# Substitutions in a nanobody directed at a DUF5318 family protein

The target was a DUF5318 family protein from Actinomadura.

Target sequence: MWSRRLIVEYGLARRAALAELQSGHLTMADACDAHPYLLRAAKYHGEPTDERCPVCRRERLTHVTYVYGDELGRYAGRVKTTDELAEMAHEYGEFRVYVVEVCQSCAWNHLTVSYVLGHGEHPAASGDEPR

Starting nanobody, numbered sequentially along the chain: EVQLVESGGGLVRAGGSLRLSCAASLRRHNYDLYAIGWFRQDPGKEREFVAAIPLSDDSTSYPDSVKGRFTISKDNARNAVYLQMNNLKPEDTAVYYCAVVHLFDPYGADADYWGQGTQVTVSS

Computed backbone of the complex, before any changes:
Amino acid sequence: MWSRRLIVEYGLARRAALAELQSGHLTMADACDAHPYLLRAAKYHGEPTDERCPVCRRERLTHVTYVYGDELGRYAGRVKTTDELAEMAHEYGEFRVYVVEVCQSCAWNHLTVSYVLGHGEHPAASGDEPR
Amino acid sequence: EVQLVESGGGLVRAGGSLRLSCAASLRRHNYDLYAIGWFRQDPGKEREFVAAIPLSDDSTSYPDSVKGRFTISKDNARNAVYLQMNNLKPEDTAVYYCAVVHLFDPYGADADYWGQGTQVTVSS
């Protein structure tokens, strides 16, 4: 669990999007397009941050964390807290975590980081090729 | 901004293989929050999830009914997503759709963008 693997940082893409917004190549409507499910998750399950929204600057950003992976079954796409991720990392061999920043006021949204968690043991592969 | 065109359906005997293609492009600043999914549907039934691949990485997902037989892949240079279907069975007969889904809605409950579908028929 402690070790995050295959980390992807989205900071450069985030900076590019904000630069396009400032130059007028990206409209406010296109930048602030958070899906209603994401806004609901931010409101009821979001984890507050210290960073102010880079677009409206009126509210602090909220982080929403989603999990995804073949081993998760019906839990794929569910919102999780940091403590819940620790439990899942002991239960599942591999799954990916996505942390999204959301502004609940203007609907700005962007992926911040993604990474793999899990204990590294996978279910046995199907035995489709005998030797 | 979103284009989805399926192809590759047809008639095949049980045990055979078929490769579906989805020409898929998405132009959004937050495209990394999305995945391309394959779904299938029989008339009068609910749509069934078949496979998904995030746009940002290769973390593929499948239900047990197709795991080990179907493989989803993507080719970013061609803006294409593929579904390789091996060891096909009569119960795989359906109209197959590709869709743009959010990572937080992987079963496409609120997906706005769907292809028109391609028929796959598996004969015994």

All structures were computed, and each substitution's effect on binding was predicted rather than measured.

## 1. Phe104Leu

Phe104Leu, in CDR3, was predicted to be very helpful. The phenylalanine had rested against target His35, Tyr37, Leu38 and Tyr66, and leucine kept all but His35. Nearby, binder Leu103 reached target Tyr66 and binder Asp110 formed a hydrogen bond to target Tyr37, although binder Pro106 left target Tyr68 and Ala76. A smaller, more flexible hydrophobic side chain may have let the loop settle better among the target's rings. This mutant became the parent.

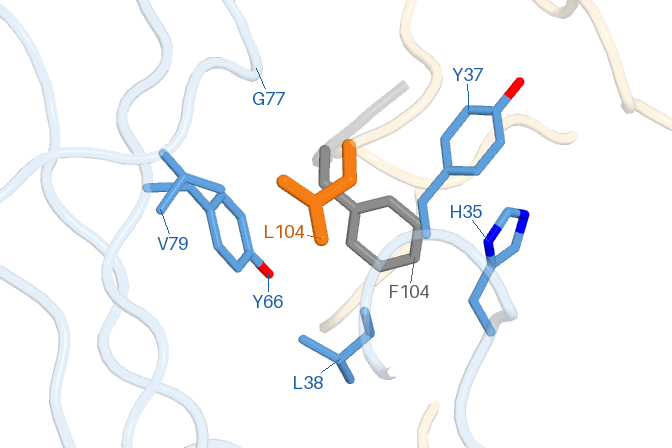
Phe104Leu, with the old side chain in gray, the new one in orange and target residues, including His35, Tyr37, Leu38 and Tyr66, in blue. In every panel, a dashed line is a polar contact in that particular model; only those that persist from model to model count as bonds in the text.

## 2. Pro54Val and Ser59Thr

With Pro54Val and Ser59Thr in CDR2, the nanobody was more likely to bind, by the model. Valine retained proline's contact with target Tyr68 and added Tyr98, while threonine lay against Tyr68, which serine had only grazed. Binder Pro106 also regained target Tyr68 and Ala76. Better coverage of the tyrosines by small branched side chains was a plausible cause, though neither substitution could be credited alone. Both were carried forward.

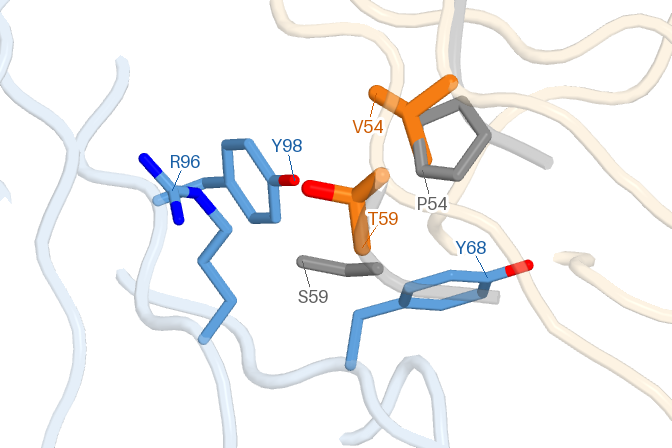
Pro54Val and Ser59Thr beside target Tyr68, Arg96 and Tyr98.

## 3. Asp105Ala

The CDR3 substitution Asp105Ala was expected to hurt badly, and it was rejected. Alanine touched target Tyr37 as aspartate had. Binder Pro106 slipped off target Tyr68 and Ala76, but the same loss had accompanied the favorable Phe104Leu, so the contacts explained little. The aspartate may have helped shape the loop.

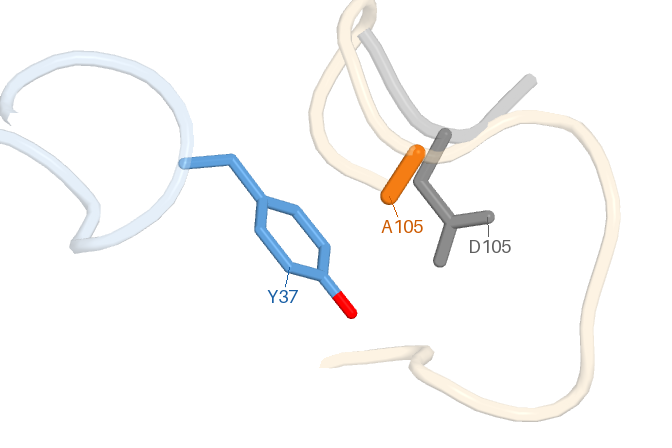
Asp105Ala next to target Tyr37.

## 4. Leu33Val and Val54Asn

Leu33Val in CDR1 and Val54Asn in CDR2 were together predicted to be strongly deleterious. In the parent, Leu33 covered target Val100 and Leu111, and Val54 met target Tyr68 and Tyr98. The mutant could not be placed reliably on the target, leaving its contacts unknown. Shortening one hydrophobic side chain and making the other polar might have undermined both patches. The parent was kept.

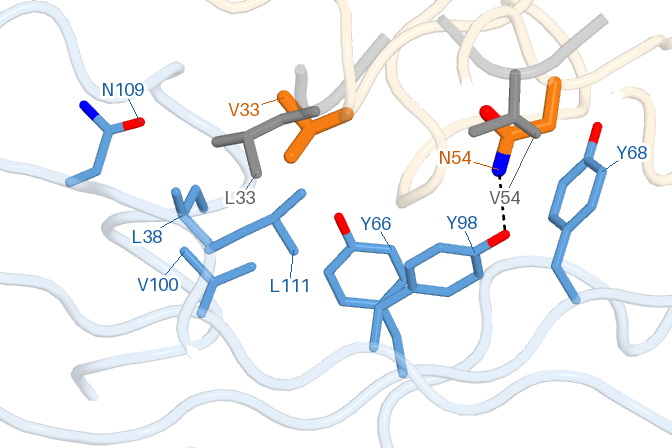
Leu33Val and Val54Asn, with target residues including Tyr68, Tyr98, Val100 and Leu111.

## 5. Ser56Thr and His102Phe

Combining Ser56Thr in CDR2 with His102Phe in CDR3 made binding far less likely, by the model. Threonine, like serine, only skimmed target Tyr10, Tyr98 and Leu111. Phenylalanine kept histidine's contact with target His35 and extended to Tyr37 and Leu38. Added contact did not account for the decline, although the larger ring may have crowded the site used by binder Leu104. Neither substitution was retained.

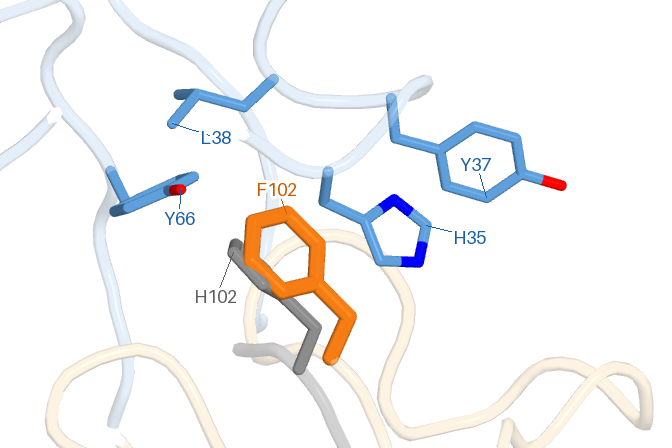
His102Phe among target His35, Tyr37, Leu38 and Tyr66.

## 6. Ser56Val

Ser56Val was predicted to be roughly neutral. Valine gave CDR2 fuller contact with target Tyr10 and Leu111. Meanwhile binder Asp57 no longer lay as closely along target Arg96, and binder Pro106 lost target Tyr68 and Ala76. The hydrophobic gain and these losses may have cancelled, and the parent stayed unchanged.

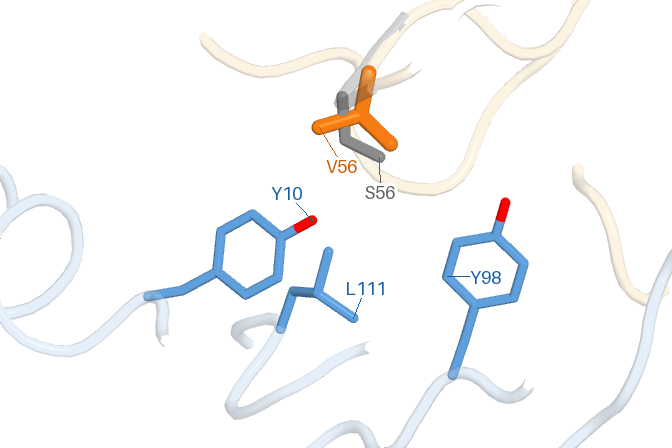
Ser56Val near target Tyr10, Tyr98 and Leu111.

## 7. Val54Tyr

The Val54Tyr substitution was predicted to be very harmful. Tyrosine met the same target residues as valine, Tyr68 and Tyr98. Binder His29 gained contacts elsewhere, but the salt bridge from framework Lys67 to target Asp70 disappeared, as did the contact of binder Pro106 with target Ala76. The bulky ring probably shifted the nanobody where a compact side chain had allowed close approach. Valine remained.

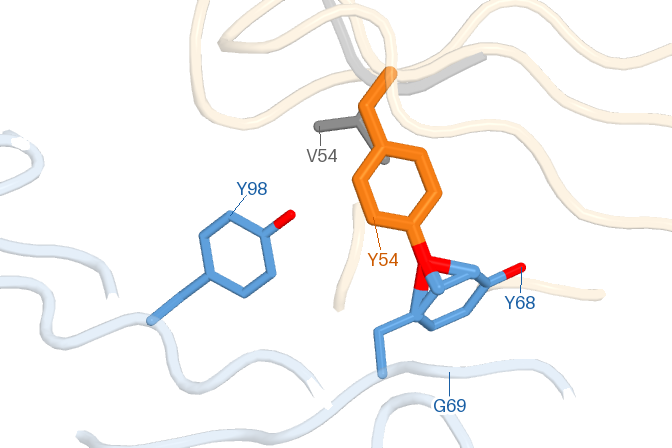
Val54Tyr with target Tyr68, Gly69 and Tyr98.

## 8. Asp32Arg

Asp32Arg, a charge reversal in CDR1, was expected to help. The parent's aspartate only brushed target Leu111, whereas arginine lay against both Tyr10 and Leu111. Binder Asn30 also recovered a hydrogen bond to target Asn109. No new salt bridge appeared, so the benefit may have come from arginine's reach and the nonpolar stem of its side chain. This mutant became the parent.

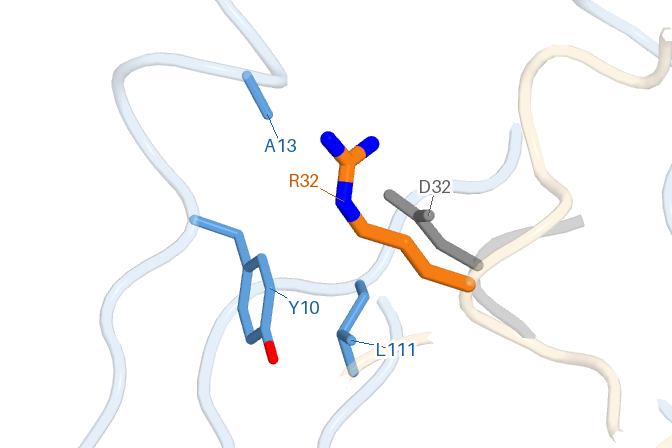
Asp32Arg alongside target Tyr10, Ala13 and Leu111.

## 9. Val54Leu and Pro106Tyr

A mutant carrying Val54Leu in CDR2 and Pro106Tyr in CDR3 was much less likely to bind, by the model, and was discarded. Leucine preserved contact with target Tyr68 and Tyr98. Tyrosine kept proline's contacts with target Tyr68 and Ala76 but lost Gly77. Hydrogen bonds from binder Ser61 and the backbone of Tyr62 to target Asp70 also vanished. Extra bulk around target Tyr68, from either substitution, may have lifted this edge of the interface.

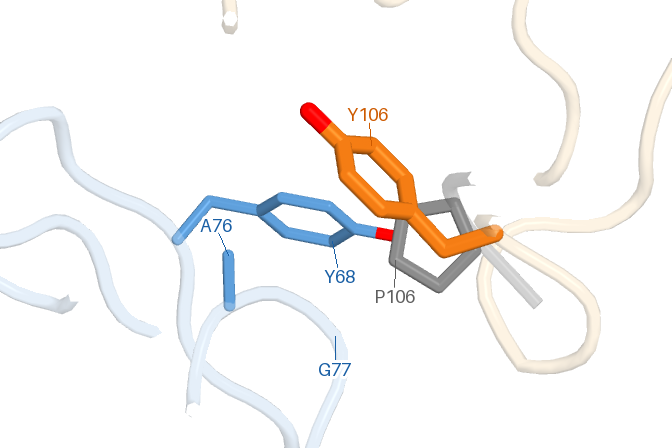
Pro106Tyr beside target Tyr68, Ala76 and Gly77.

## 10. His102Asn and Asp110Phe

The CDR3 pair His102Asn and Asp110Phe was expected to hurt considerably. Asparagine scarcely reached target His35, against which histidine had rested. Phenylalanine still touched target Tyr37 but could not reproduce aspartate's hydrogen bond to it. Either the weakened ring contact or the missing polar partner could have been responsible. The parent stood.

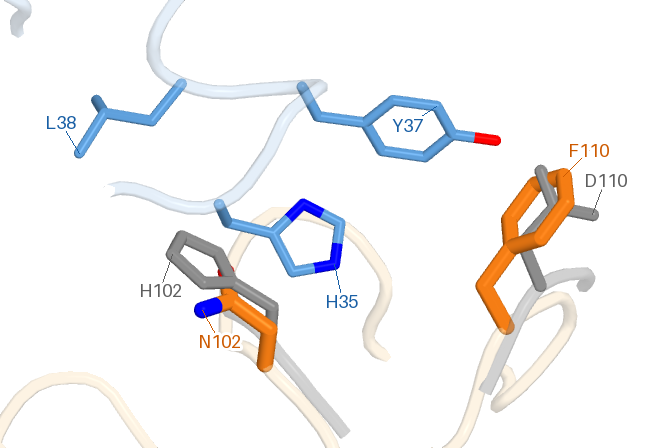
His102Asn and Asp110Phe with target His35, Tyr37 and Leu38.

## 11. Leu104Thr

Leu104Thr was predicted to be highly deleterious. Threonine retained contact with target Tyr37, Leu38 and Tyr66, but the neighboring binder Leu103 lost target Tyr66 and Tyr68. A short side chain bearing a hydroxyl probably suited this largely nonpolar site poorly and disturbed the adjoining loop. Leucine was kept.

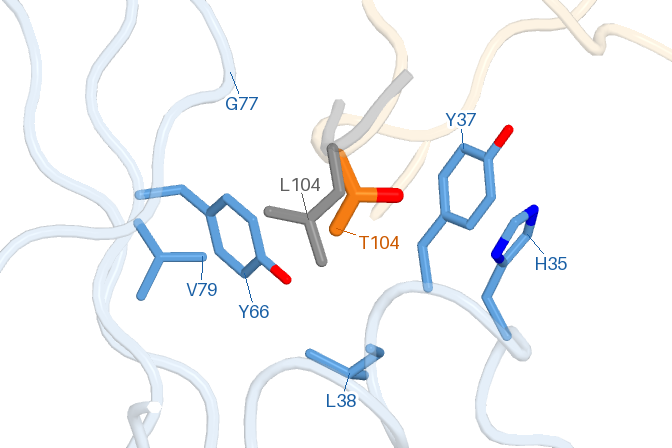
Leu104Thr amid target residues including Tyr37, Leu38 and Tyr66.

## 12. Leu104Val

By the model, Leu104Val left the nanobody far less likely to bind. Valine touched target Tyr37 and Tyr66 but fell short of Leu38. Since valine is nonpolar, polarity alone could not explain the results at this position. Valine and threonine both branch close to the backbone, and the site appeared to need leucine's longer reach without phenylalanine's bulk. The parent was unchanged.

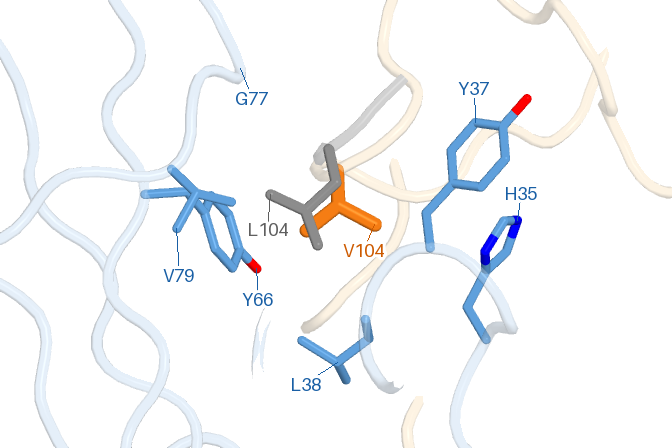
Leu104Val with target residues including Tyr37, Leu38 and Tyr66.

## 13. Thr60Val and Leu103Pro

Thr60Val in CDR2, together with Leu103Pro in CDR3, was predicted to be harmful. Binder residue 60, previously at the fringe of target Asp70, formed a hydrogen bond with it, backbone to backbone. Proline kept leucine's contact with target Tyr66 but gave up Tyr68 and Tyr98, and binder Ser61 lost its bond to target Asp70. Uncovering the tyrosines may have outweighed the new hydrogen bonds in CDR2. Neither substitution went forward.

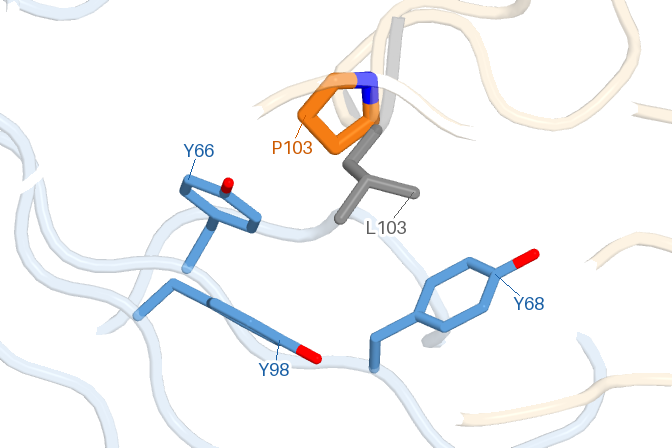
Leu103Pro facing target Tyr66, Tyr68 and Tyr98.

## 14. Leu103Ile and Asp105Ala

Pairing Leu103Ile with Asp105Ala was expected to hurt severely, and the mutant was set aside. Isoleucine held target Tyr66 and Tyr68, lost Tyr98 and gained a backbone hydrogen bond with Gly77. Alanine stayed against target Tyr37, while binder Pro106 withdrew from target Tyr68 and Ala76. Asp105Ala alone had been strongly unfavorable in an earlier parent, so it probably contributed here.

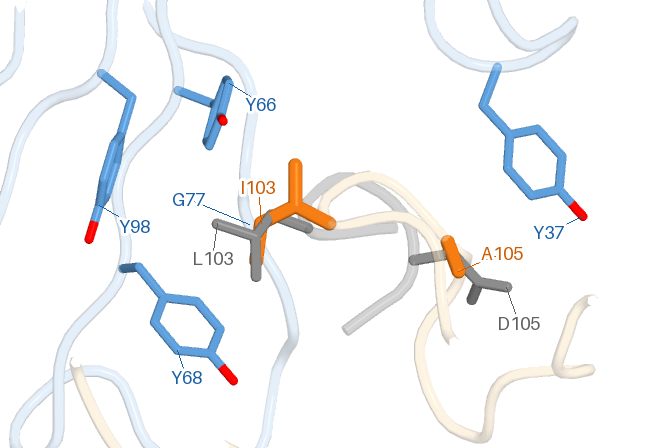
Leu103Ile and Asp105Ala with target Tyr37, Tyr66, Tyr68, Gly77 and Tyr98.

## 15. Leu103Ile

On its own, Leu103Ile was predicted to be deleterious, though less so than with Asp105Ala. Isoleucine again reached target Tyr66 and Tyr68 but missed Tyr98. Binder Pro106 lost target Tyr68 and Ala76, and binder Tyr107 also left Ala76. As with proline, the result suggested that leucine's shape was better suited to spanning the tyrosine cluster. The parent was retained.

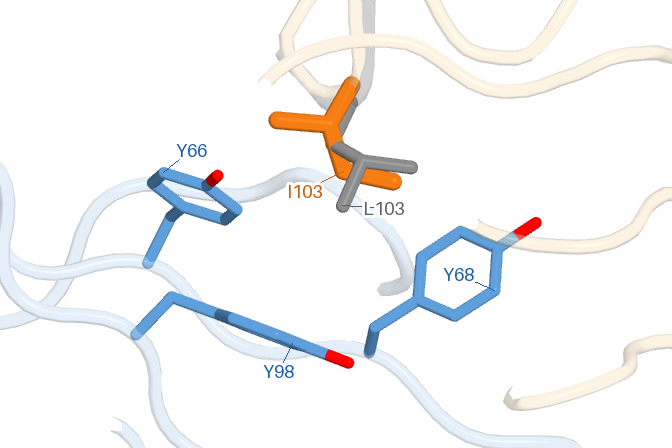
Leu103Ile near target Tyr66, Tyr68 and Tyr98.

## 16. Arg32Gln and Tyr107Val

The mutant with Arg32Gln in CDR1 and Tyr107Val in CDR3 was far less likely to bind, by the model. Glutamine kept arginine's contact with target Leu111 but not with Tyr10. Binder Tyr107 had hydrogen-bonded to the backbone of target Gly73 and leaned on Ala76, whereas valine found no lasting partner. Both shorter side chains apparently lacked reach, and their costs could not be separated. Neither was adopted.

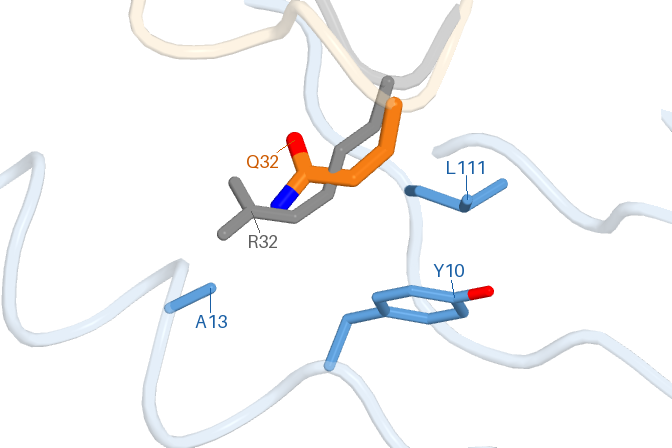
Arg32Gln beside target Tyr10, Ala13 and Leu111.

## 17. His29Tyr

In CDR1, His29Tyr was expected to hurt. Histidine had rested on target Leu26, but tyrosine made no consistent contact. Binder Arg28 and Tyr31 found new partners, while binder Asn30 lost its hydrogen bonds to target Asp33 and Asn109, and binder Arg32 left target Tyr10. The larger ring seemed to rearrange the loop at a net cost, and histidine stayed.

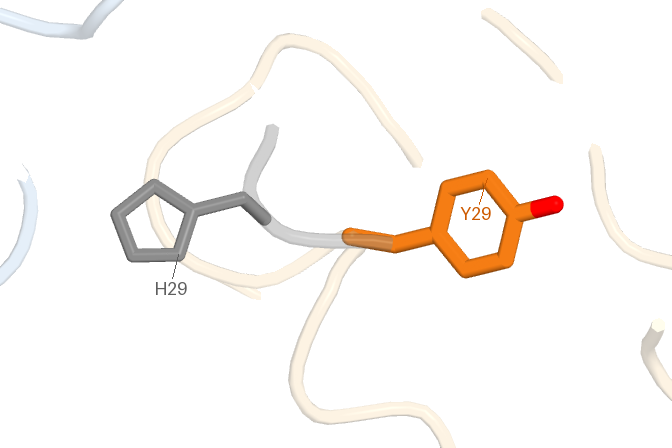
His29Tyr, with the parent overlaid on the mutant's pose and no target residue near enough to be drawn.

## 18. His102Asn and Tyr107Arg

His102Asn and Tyr107Arg, both in CDR3, were jointly predicted to be very harmful. Asparagine made only glancing contact with target His35. Arginine, despite its length, replaced neither tyrosine's hydrogen bond to target Gly73 nor its contact with Ala76, and binder Asp110 separated from target Tyr37. The lost rings may have helped seat the loop, but their roles were not isolated. The parent was kept.

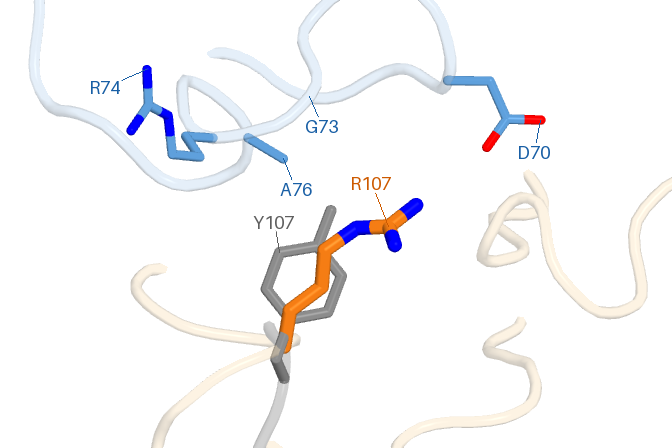
Tyr107Arg with target Asp70, Gly73, Arg74 and Ala76.

## The resulting design and the target's preferences

The best design was mutant 8, which carried Asp32Arg, Pro54Val, Ser59Thr and Phe104Leu. By the model, it was far more likely to bind than the starting nanobody.

Final sequence: EVQLVESGGGLVRAGGSLRLSCAASLRRHNYRLYAIGWFRQDPGKEREFVAAIVLSDDTTSYPDSVKGRFTISKDNARNAVYLQMNNLKPEDTAVYYCAVVHLLDPYGADADYWGQGTQVTVSS

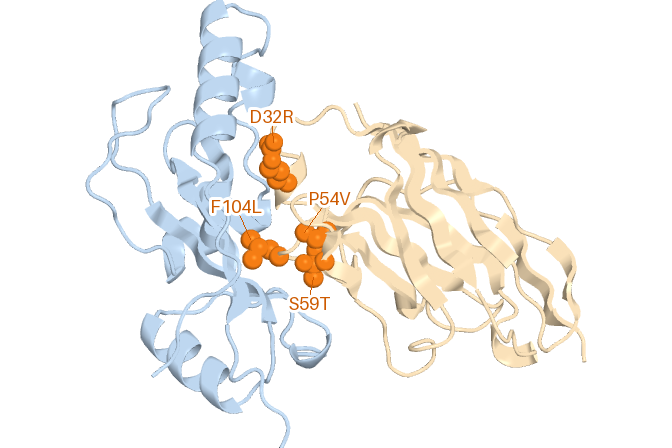
The final complex, with the target in pale blue, the binder in pale orange and the side chains that differ from the start as orange spheres.

The predictions favored aliphatic side chains of closely matched size against the target's tyrosines. The clearest case was leucine at binder position 104, against target Tyr37, Leu38 and Tyr66. Leucine was also preferred at 103, where it spanned target Tyr66, Tyr68 and Tyr98. Binder Val54 and Thr59, favored as a pair, adjoined it around target Tyr68, as did Pro106. In CDR1, the long arginine was preferred at 32 for covering target Tyr10 and Leu111, beside the hydrophobic Leu33.

Polar contacts surrounded this core in the favored design. Binder Arg28 and Asn30 engaged target Asp33, binder Asp57 paired with target Arg96, and binder Ser61, Tyr62 and Lys67 held target Asp70, although none of these positions was varied. The predictions favored keeping binder Asp105, for reasons its contacts did not reveal. They also supported binder His102, Tyr107 and Asp110, but only through double mutants.

The changes to avoid, by these predictions, were aromatic bulk at 54 or 104, shorter side chains at 104, isoleucine or proline at 103, alanine at 105 and tyrosine at 29. A new local contact was no assurance of improvement, because it often came with the loss of others elsewhere in the interface.